Q: What surface of the target does this nanobody cover? The target is a RelE/ParE family toxin of a type II toxin-antitoxin system, from Trichonephila.

Target: MYTIVYAKTARDIFSNLCGRQKDHLELTKEKLVEDPYRHSKPLKGKDHKGVRSARFGRHRILLRVDQEMSQVTIVGGDDRGRVYLH

Starting nanobody: QVQLVESGGGSVQAGGSLRLSCAASGSTFTLLEVGWFRQAPGKEREGVAALDAIDGDTYYADSVKGRFTVSLDNAKNTVYLQMNSLKPEDTALYYCAAVYVDLSNEDNYRPYFYWGQGTQVTVSA

Here is the predicted structure of the unmutated complex.
Amino acid sequence: MYTIVYAKTARDIFSNLCGRQKDHLELTKEKLVEDPYRHSKPLKGKDHKGVRSARFGRHRILLRVDQEMSQVTIVGGDDRGRVYLH
Amino acid sequence: QVQLVESGGGSVQAGGSLRLSCAASGSTFTLLEVGWFRQAPGKEREGVAALDAIDGDTYYADSVKGRFTVSLDNAKNTVYLQMNSLKPEDTALYYCAAVYVDLSNEDNYRPYFYWGQGTQVTVSA
């Protein structure tokens, strides 16, 4: 079981989510608590600084995993709606 | 900062094909998603095709399914839109768009969004 924390710079990244989107976020966070490696993928390219991506609907959580401390740190997020059709 | 350079627009007869390209350049970034939008005169801008750069999933507007294919060359950071069986109603200004993160910022991975300048596609009956 992992704990989830937000990096200081990421505290408000999902503050504009509503209703169903917020429920999706919380369900995805529950999966990350159980197994963050199974429920996320590393970013592409070189030197991604250990950052991983977990998708929920058309949105994205960017995170790092500290396995020794059993901690997931949310470091960013993405509202793919600006490019994403659905 | 990432720059997007579009090319490949032009004029073609109905039934023809065109391939649009969009090269993303800059340092220390990675793409999260890329896509194409279009705007015809007197109409609102609409999404055409999108690609999740992490998963490879693609999405298309119903009006272009089966005719258009979006792809990404990660090594070149170049997005393509292959447009086949073109129709006059495909006439529009086509915009490349990207969502990316700056890899140089270890403590803040907020996504940035950027549009290209657009490339004109004209399809004659």
């Amino acid at each position: 079981m992992y704990t989830i924390v937000y990096a200081k710079t990421a505290r408000d990244i999902f503050s504009n989510l509503c209703g169903r989107q917020k429920d999706h976020l919380e369900l995805t966070k529950e999966k990350l608590v159980e197994d963050p490696y199974r429920h996320s993928k590393p970013l592409k390219g070189k030197d991604h600084k250990g950052v991983r991506s977990a998708r929920f609907g058309r949105h994205r959580i960017l995170l790092r995993v500290d396995q020794e401390m059993s901690q997931v740190t949310i470091v960013g997020g993405d509202d793919r709606g600006r490019v994403y059709l659905h | 900062q990432v720059q997007l350079v579009e090319s490949g627009g032009g004029s073609v007869q109905a039934g023809g094909s065109l391939r649009l390209s969009c090269a993303a350049s800059g340092s220390t970034f990675t793409l999260l998603e890329v896509g194409w939008f279009r705007q015809a005169p007197g109409k609102e801008r609409e999404g055409v095709a999108a690609l999740d750069a992490i998963d490879g999933d693609t999405y298309y507007a119903d009006s272009v399914k089966g005719r258009f294919t979006v792809s990404l060359d990660n090594a070149k950071n170049t997005v393509y839109l292959q447009m086949n069986s073109l129709k006059p109603e495909d006439t529009a200004l086509y915009y490349c768009a990207a969502v990316y993160v700056d890899l140089s910022n270890e403590d803040n991975y907020r996504p940035y969004f950027y549009w290209g300048q657009g490339t004109q596609v004209t399809v004659s009956a």

A: It covers a face of strands and loops, where the target's basic Lys41, Lys49, Arg55, Arg60 and Arg64 lie among the nonpolar Leu43, Val51, Val75 and Val83 and the acidic Asp78. Every structure and binding effect described here is computed, with nothing measured. Numbering runs sequentially along each chain, without an antibody scheme.

Q: What happens with aspartate in place of Tyr59, in the binder's CDR2?

A: It ranks better and becomes the working design. The tyrosine hydrogen-bonds to target Arg55 and lies against Tyr84, whereas the aspartate rests on target Leu85. That exchange alone does not explain the gain, though an extra negative charge may suit such a basic surface.

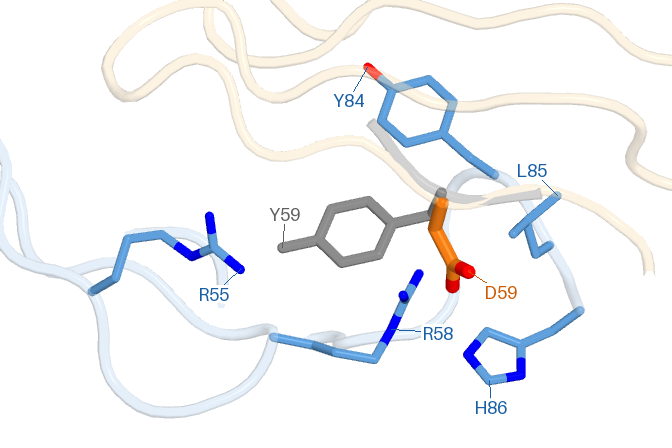
Aspartate in place of Tyr59 near target Arg55, Tyr84, Leu85 and His86, with the old side chain gray, the new one orange and target residues blue. The close-ups each come from a single predicted structure, whose polar contacts are dashed; the text counts only contacts that most of the models share.

Q: Next come aspartate in place of Glu33 in CDR1, valine in place of Ile54 in CDR2, and, in CDR3, glycine in place of Ser104 and leucine in place of Phe113. How do they fare?

A: Together they rank better, and all four enter the working design. Asp33 keeps the glutamate's salt bridge to target Arg60 and touches Val83, still close to the like-charged Asp78. Val54 trades contact with target Lys41 and Leu43 for Ser53 and a backbone hydrogen bond to Lys44. Gly104 grazes target Lys49, where serine had no steady partner, and position 113 moves from target Val83 to Arg82. The binder's Leu32 also reaches target Leu43. No single edit can be credited.

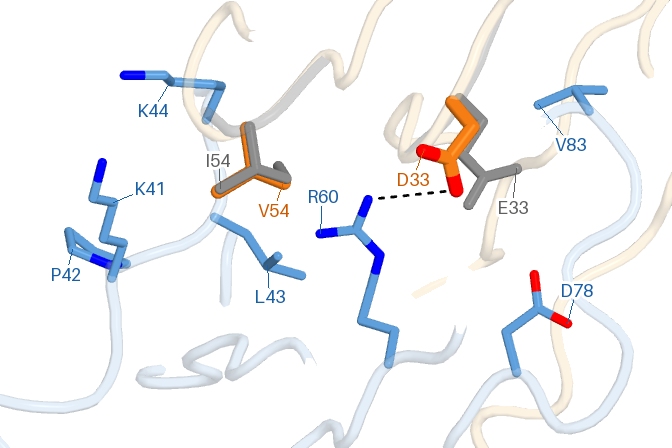
Valine in place of Ile54 and aspartate in place of Glu33, with target Lys41, Leu43, Lys44, Arg60 and Val83.

Q: What about tryptophan in place of Ala50, valine in place of Asp107, tryptophan in place of Tyr109 and glutamine in place of Pro111?

A: The set ranks far worse, with no reliable binding pose. In the working design, Ala50 of CDR2 only brushes the target. In CDR3, Asp107 and Tyr109 both bond to target Arg64, and Pro111 sits against Gly77 and Asp78. Added bulk and lost bonds could both contribute, but the edits cannot be separated.

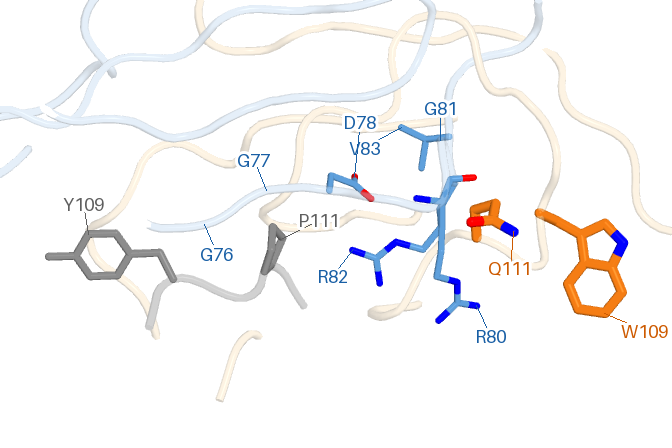
Tryptophan in place of Tyr109 and glutamine in place of Pro111, overlaid on the earlier pose near target Gly77, Asp78 and Arg82.

Q: And phenylalanine in place of Leu32, in CDR1?

A: That ranks far worse. Leucine nestles against target Leu43, Arg60 and Leu62, and its backbone hydrogen-bonds to Arg60. Phenylalanine touches all three and Asp78 too, but the hydrogen bond disappears. The larger ring may nudge the loop out of position, so touching more of the target need not help.

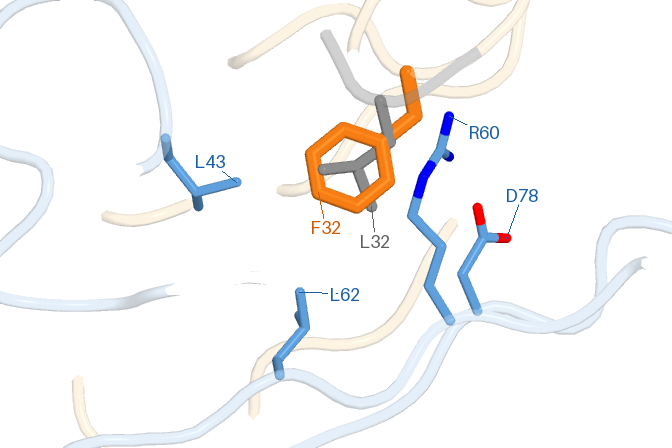
Phenylalanine in place of Leu32, among target Leu43, Arg60, Leu62 and Asp78.

Q: How does leucine in place of Asp33 do?

A: It ranks worse. Leucine finds target Tyr84 but gives up Val83 and the salt bridge to Arg60, while the binder's Leu32 and Leu103 slip off target Leu43. Escaping the repulsion from target Asp78 apparently does not repay those losses.

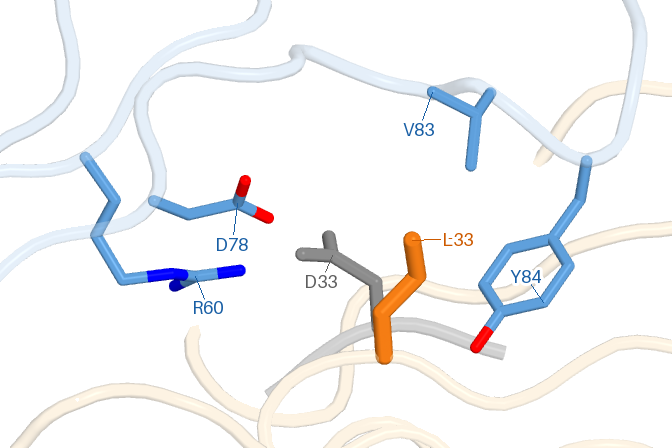
Leucine in place of Asp33, with target Arg60, Asp78, Val83 and Tyr84.

Q: This round combines asparagine in place of Asp33, threonine in place of Val34, leucine in place of Glu106 and arginine in place of Tyr109. What is the result?

A: The combination ranks far worse, and the prediction cannot place the binder with confidence. It removes the acids that pair with target Arg60 and Lys49, and puts a positive charge where Tyr109 meets target Arg64. Val34 had only a faint contact with target Val83. A charge mismatch is plausible, though no one edit can be blamed.

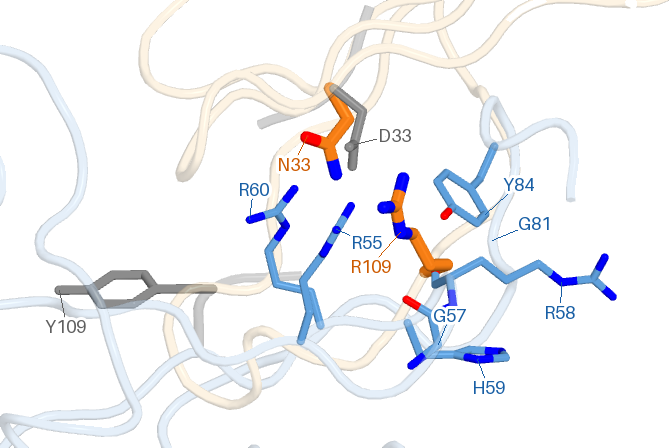
Arginine in place of Tyr109 and asparagine in place of Asp33, overlaid on the earlier pose near target Arg55, Arg60 and Tyr84.

Q: What does proline in place of Leu32 give?

A: A design that ranks far worse. Proline still touches target Arg60, but leaves Leu43 and Leu62 and, like phenylalanine, loses the backbone hydrogen bond. Both results suggest that leucine's shape fills this spot while letting the backbone reach its partner.

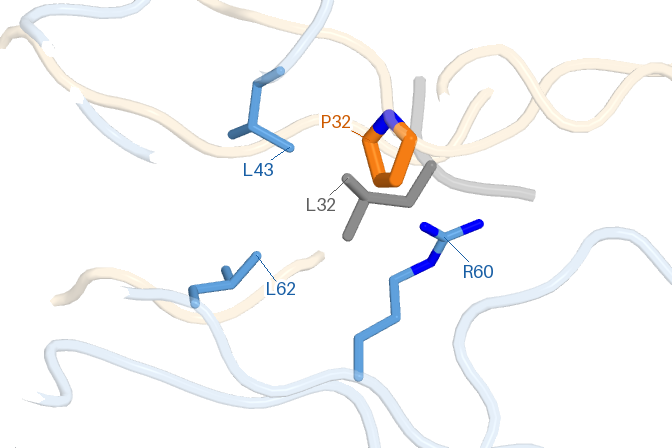
Proline in place of Leu32, beside target Leu43, Arg60 and Leu62.

Q: What about tyrosine in place of Asp59, restoring the starting residue?

A: The reversal ranks worse, in agreement with the first round. In the working design, the aspartate lies on target Leu85 and hydrogen-bonds to His86. Tyrosine regains its bond to target Arg55 but loses both of those contacts, which suggests that holding the target's C-terminal end is worth more.

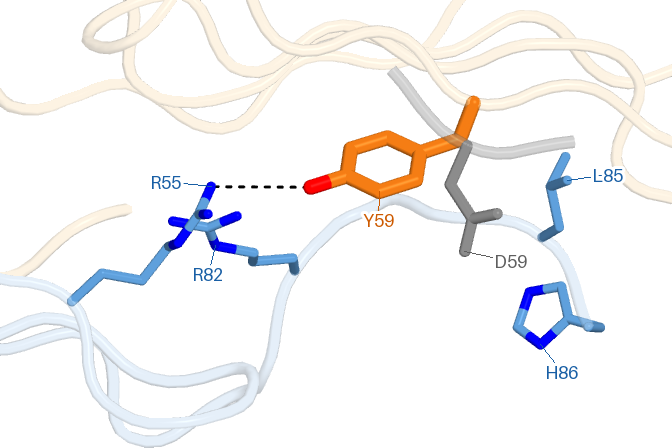
Tyrosine in place of Asp59, with target Arg55, Arg82, Leu85 and His86.

Q: And tryptophan in place of Asp107, in CDR3?

A: This one ranks worse. Aspartate makes a salt bridge with target Arg64 and a backbone hydrogen bond to Thr9, while tryptophan merely skims Thr9. The binder's Leu103 also loses target Leu43. The big ring seems to find no surface that would make up for the polar bonds.

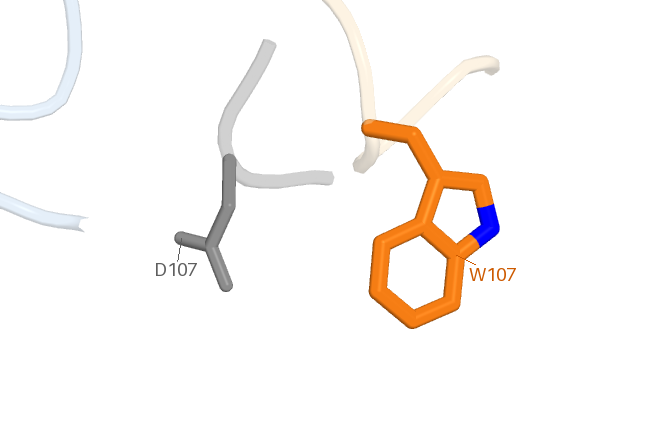
Tryptophan in place of Asp107, with the old binder overlaid on the new pose and no target residue near enough to draw.

Q: How does glutamate in place of Pro111 fare in the same loop?

A: It ranks worse. Proline lies against target Gly77 and Asp78, with a backbone hydrogen bond to Arg82. Glutamate keeps only Asp78, setting one negative charge beside another. Repulsion and a looser loop are likely costs: even a basic target has places that do not suit an acid.

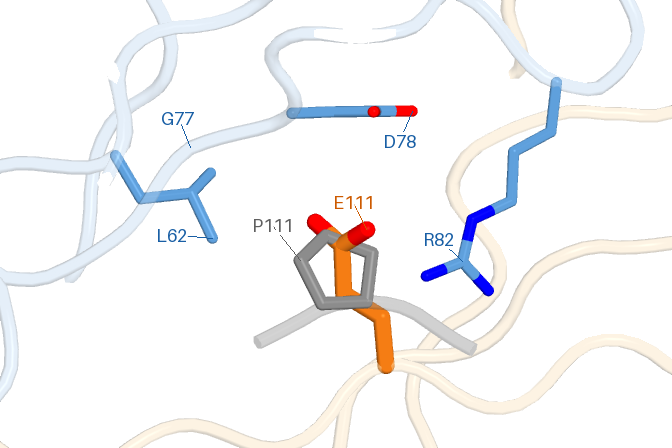
Glutamate in place of Pro111, near target Leu62, Gly77, Asp78 and Arg82.

Q: What comes of tryptophan in place of Asp33?

A: The variant ranks worse. The ring spreads over target Arg80, Val83 and Tyr84, and the binder's Leu113 picks up Val83 as well. As with leucine here, however, the salt bridge to target Arg60 is gone, and the added packing does not appear to replace it.

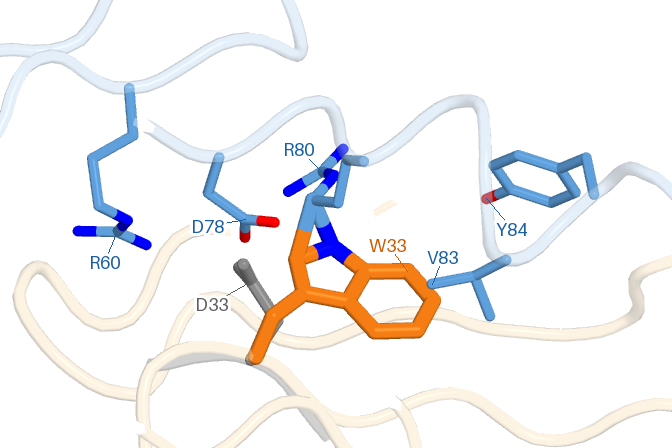
Tryptophan in place of Asp33, among target Arg60, Asp78, Arg80, Val83 and Tyr84.

Q: And asparagine in place of Asp33, on its own?

A: It also ranks worse. Asparagine has nearly the same shape and still hydrogen-bonds to target Arg60, but it forms no salt bridge and drops the Val83 contact. With leucine and tryptophan, this points to the negative charge as the feature that matters.

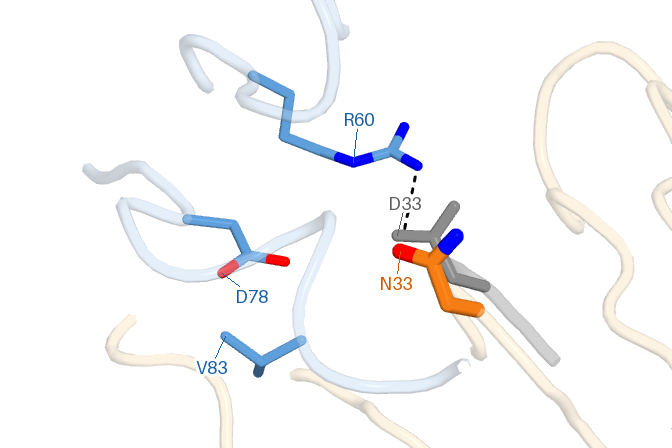
Asparagine in place of Asp33, with target Arg60, Asp78 and Val83.

Q: What about phenylalanine in place of Ala50, isoleucine in place of Asp59, glutamate in place of Leu103 and histidine in place of Pro111?

A: As a group they rank far worse. Phe50 settles on target Tyr84 and Leu85, and Ile59 keeps Leu85 but loses the bond to His86. In CDR3, Glu103 holds target His48 but leaves Leu43 and approaches the like-charged Asp47. His111 adds target Leu62 while losing the backbone bond to Arg82. The binder's Leu32 also comes off target Leu43. Any of these could contribute.

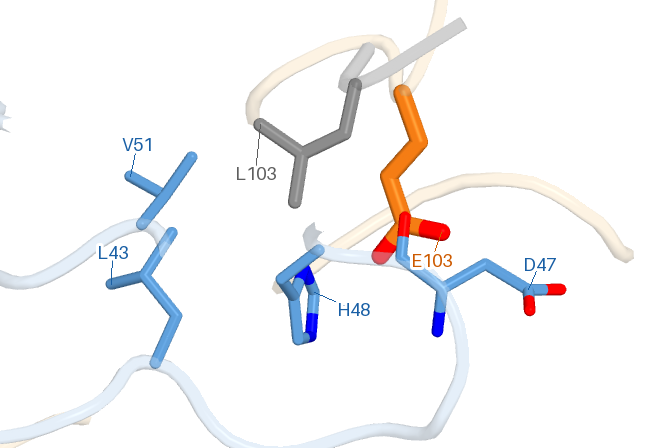
Glutamate in place of Leu103, near target Leu43, Asp47, His48 and Val51.

Q: How does valine in place of Tyr109 compare?

A: It ranks about level, and the working design keeps tyrosine. Tyrosine covers target Val51, Arg64 and Val75 and hydrogen-bonds to Arg64. Valine rests on Leu62 and Val75, pairing backbones with the latter. Elsewhere, the binder's Asp33 and Asp52 gain salt bridges to target Arg80, while its Leu103 and Pro111 lose some packing. The trades may cancel, so an aromatic ring looks optional here.

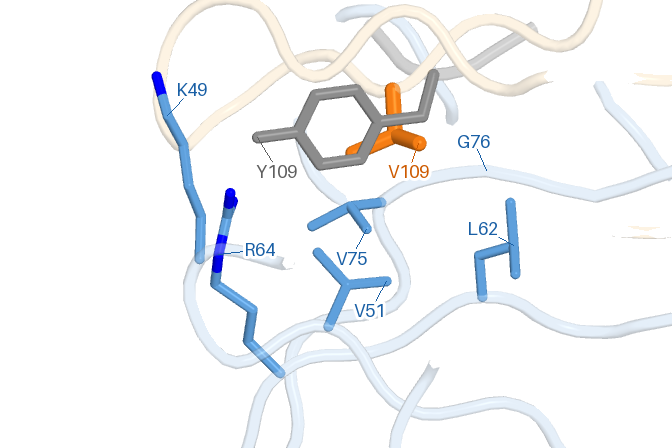
Valine in place of Tyr109, with target Val51, Leu62, Arg64 and Val75.

Q: What happens with glutamine in place of Leu113, in CDR3?

A: The edit ranks better and joins the working design. Leucine touches only target Arg82, while glutamine lies along both Arg82 and Val83. The binder's Tyr109 gains a backbone-to-backbone hydrogen bond with target Gly77, and its Ala50 settles on target Leu85. A long, neutral polar side chain may suit this partly charged spot and help the loop seat itself.

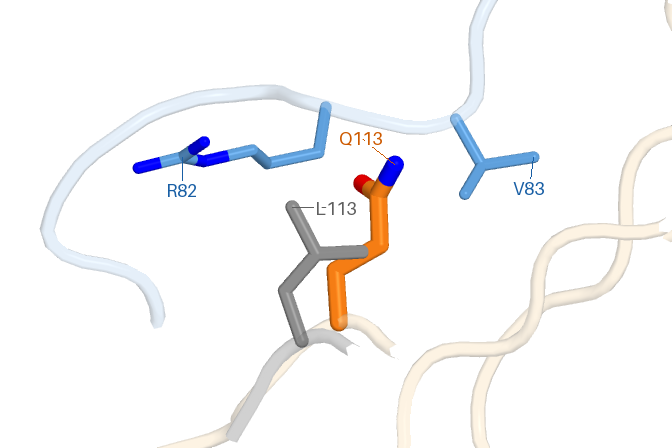
Glutamine in place of Leu113, beside target Arg82 and Val83.

Q: And serine in place of Phe29, in CDR1?

A: It ranks far worse, although Phe29 has no steady contact with the target. Serine just brushes target Asp47 and His48, and the pose shifts. The binder gains contacts with target Lys44, His48 and Leu62, but its Thr30, Asp33 and Ala50 lose their packing on target Leu43, Val83 and Leu85, respectively. The phenylalanine probably supports the loop from within.

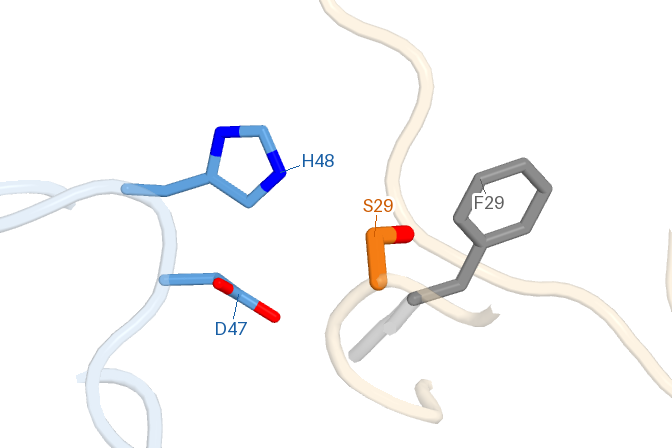
Serine in place of Phe29, near target Asp47 and His48.

Q: What about isoleucine in place of the neighboring Thr30?

A: That ranks far worse. Threonine rests on target Leu43, and isoleucine extends the contact to Lys44 and Gly45. Meanwhile the binder's Leu103 moves from target Leu43 to Val51, and its Val99 loses target Val83. The larger side chain may unsettle CDR3, though these shifts hardly explain so large a drop.

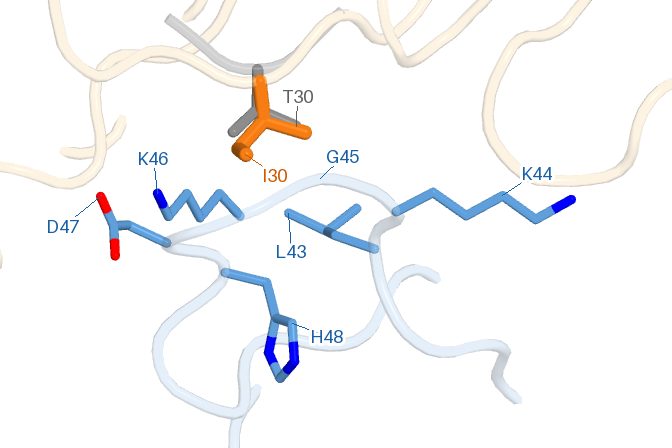
Isoleucine in place of Thr30, along the target loop from Leu43 to His48.

Q: How does leucine in place of Gly35, at the end of CDR1, do?

A: It ranks worse. Either residue makes only slight contact with target Val83. With leucine, though, the binder's Asp33 and Val99 lose that valine, and its Gln113 loses target Arg82. The added bulk probably crowds the neighbors that hold this part of the target.

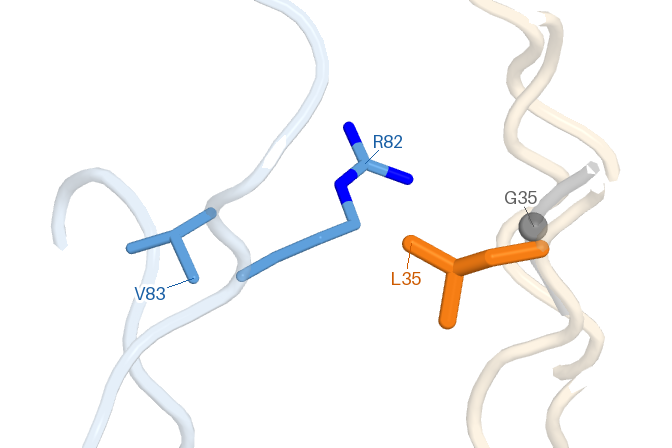
Leucine in place of Gly35, with target Arg82 and Val83.

Q: And alanine in place of Val54, in CDR2?

A: The design ranks far worse, and no dependable pose emerges. In the working design, Val54 leans on target Arg60, the arginine also held by the binder's Leu32, Asp33 and Asp52. Isoleucine and valine both support a pose, so alanine may be too small to fill this space.

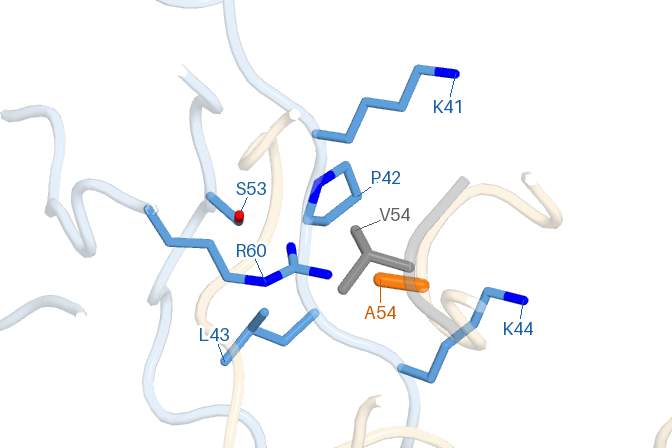
Alanine in place of Val54, overlaid on the earlier pose near target Lys41, Leu43, Ser53 and Arg60.

Q: Which design comes out best overall?

A: The working design formed by glutamine in place of Leu113. It ranks far better than the start, with a confidently predicted interface, and differs from it by Asp33, Val54, Asp59, Gly104 and Gln113.

Final nanobody: QVQLVESGGGSVQAGGSLRLSCAASGSTFTLLDVGWFRQAPGKEREGVAALDAVDGDTDYADSVKGRFTVSLDNAKNTVYLQMNSLKPEDTALYYCAAVYVDLGNEDNYRPYQYWGQGTQVTVSA

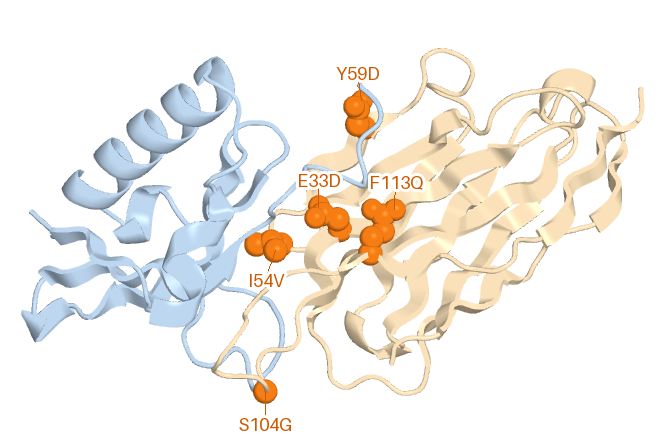
The whole final complex, with the target pale blue, the binder pale orange and side chains that differ from the start as orange spheres.

Q: What does this target want from a binder?

A: The predictions favor acids facing its arginines: binder Asp33 and Asp52 at target Arg60, and binder Asp52, Asp55 and Asp57 at target Arg55, though of these only position 33 is tested. They also prefer aspartate at binder position 59, by target Leu85 and His86, and aspartate over tryptophan at 107.

Around those charges, they favor closely fitted binder side chains: Leu32 against target Leu43 and Arg60, Thr30 on target Leu43, Val54 on target Arg60, Pro111 over target Gly77 and Asp78, and Gln113 along target Arg82 and Val83. Binder position 109 accepts tyrosine or valine against target Val75.

They disfavor neutralizing binder position 33, putting an acid at 111 beside target Asp78, adding bulk at 30, 32 or 35, placing proline at 32, and shrinking Val54 or the apparently structural Phe29.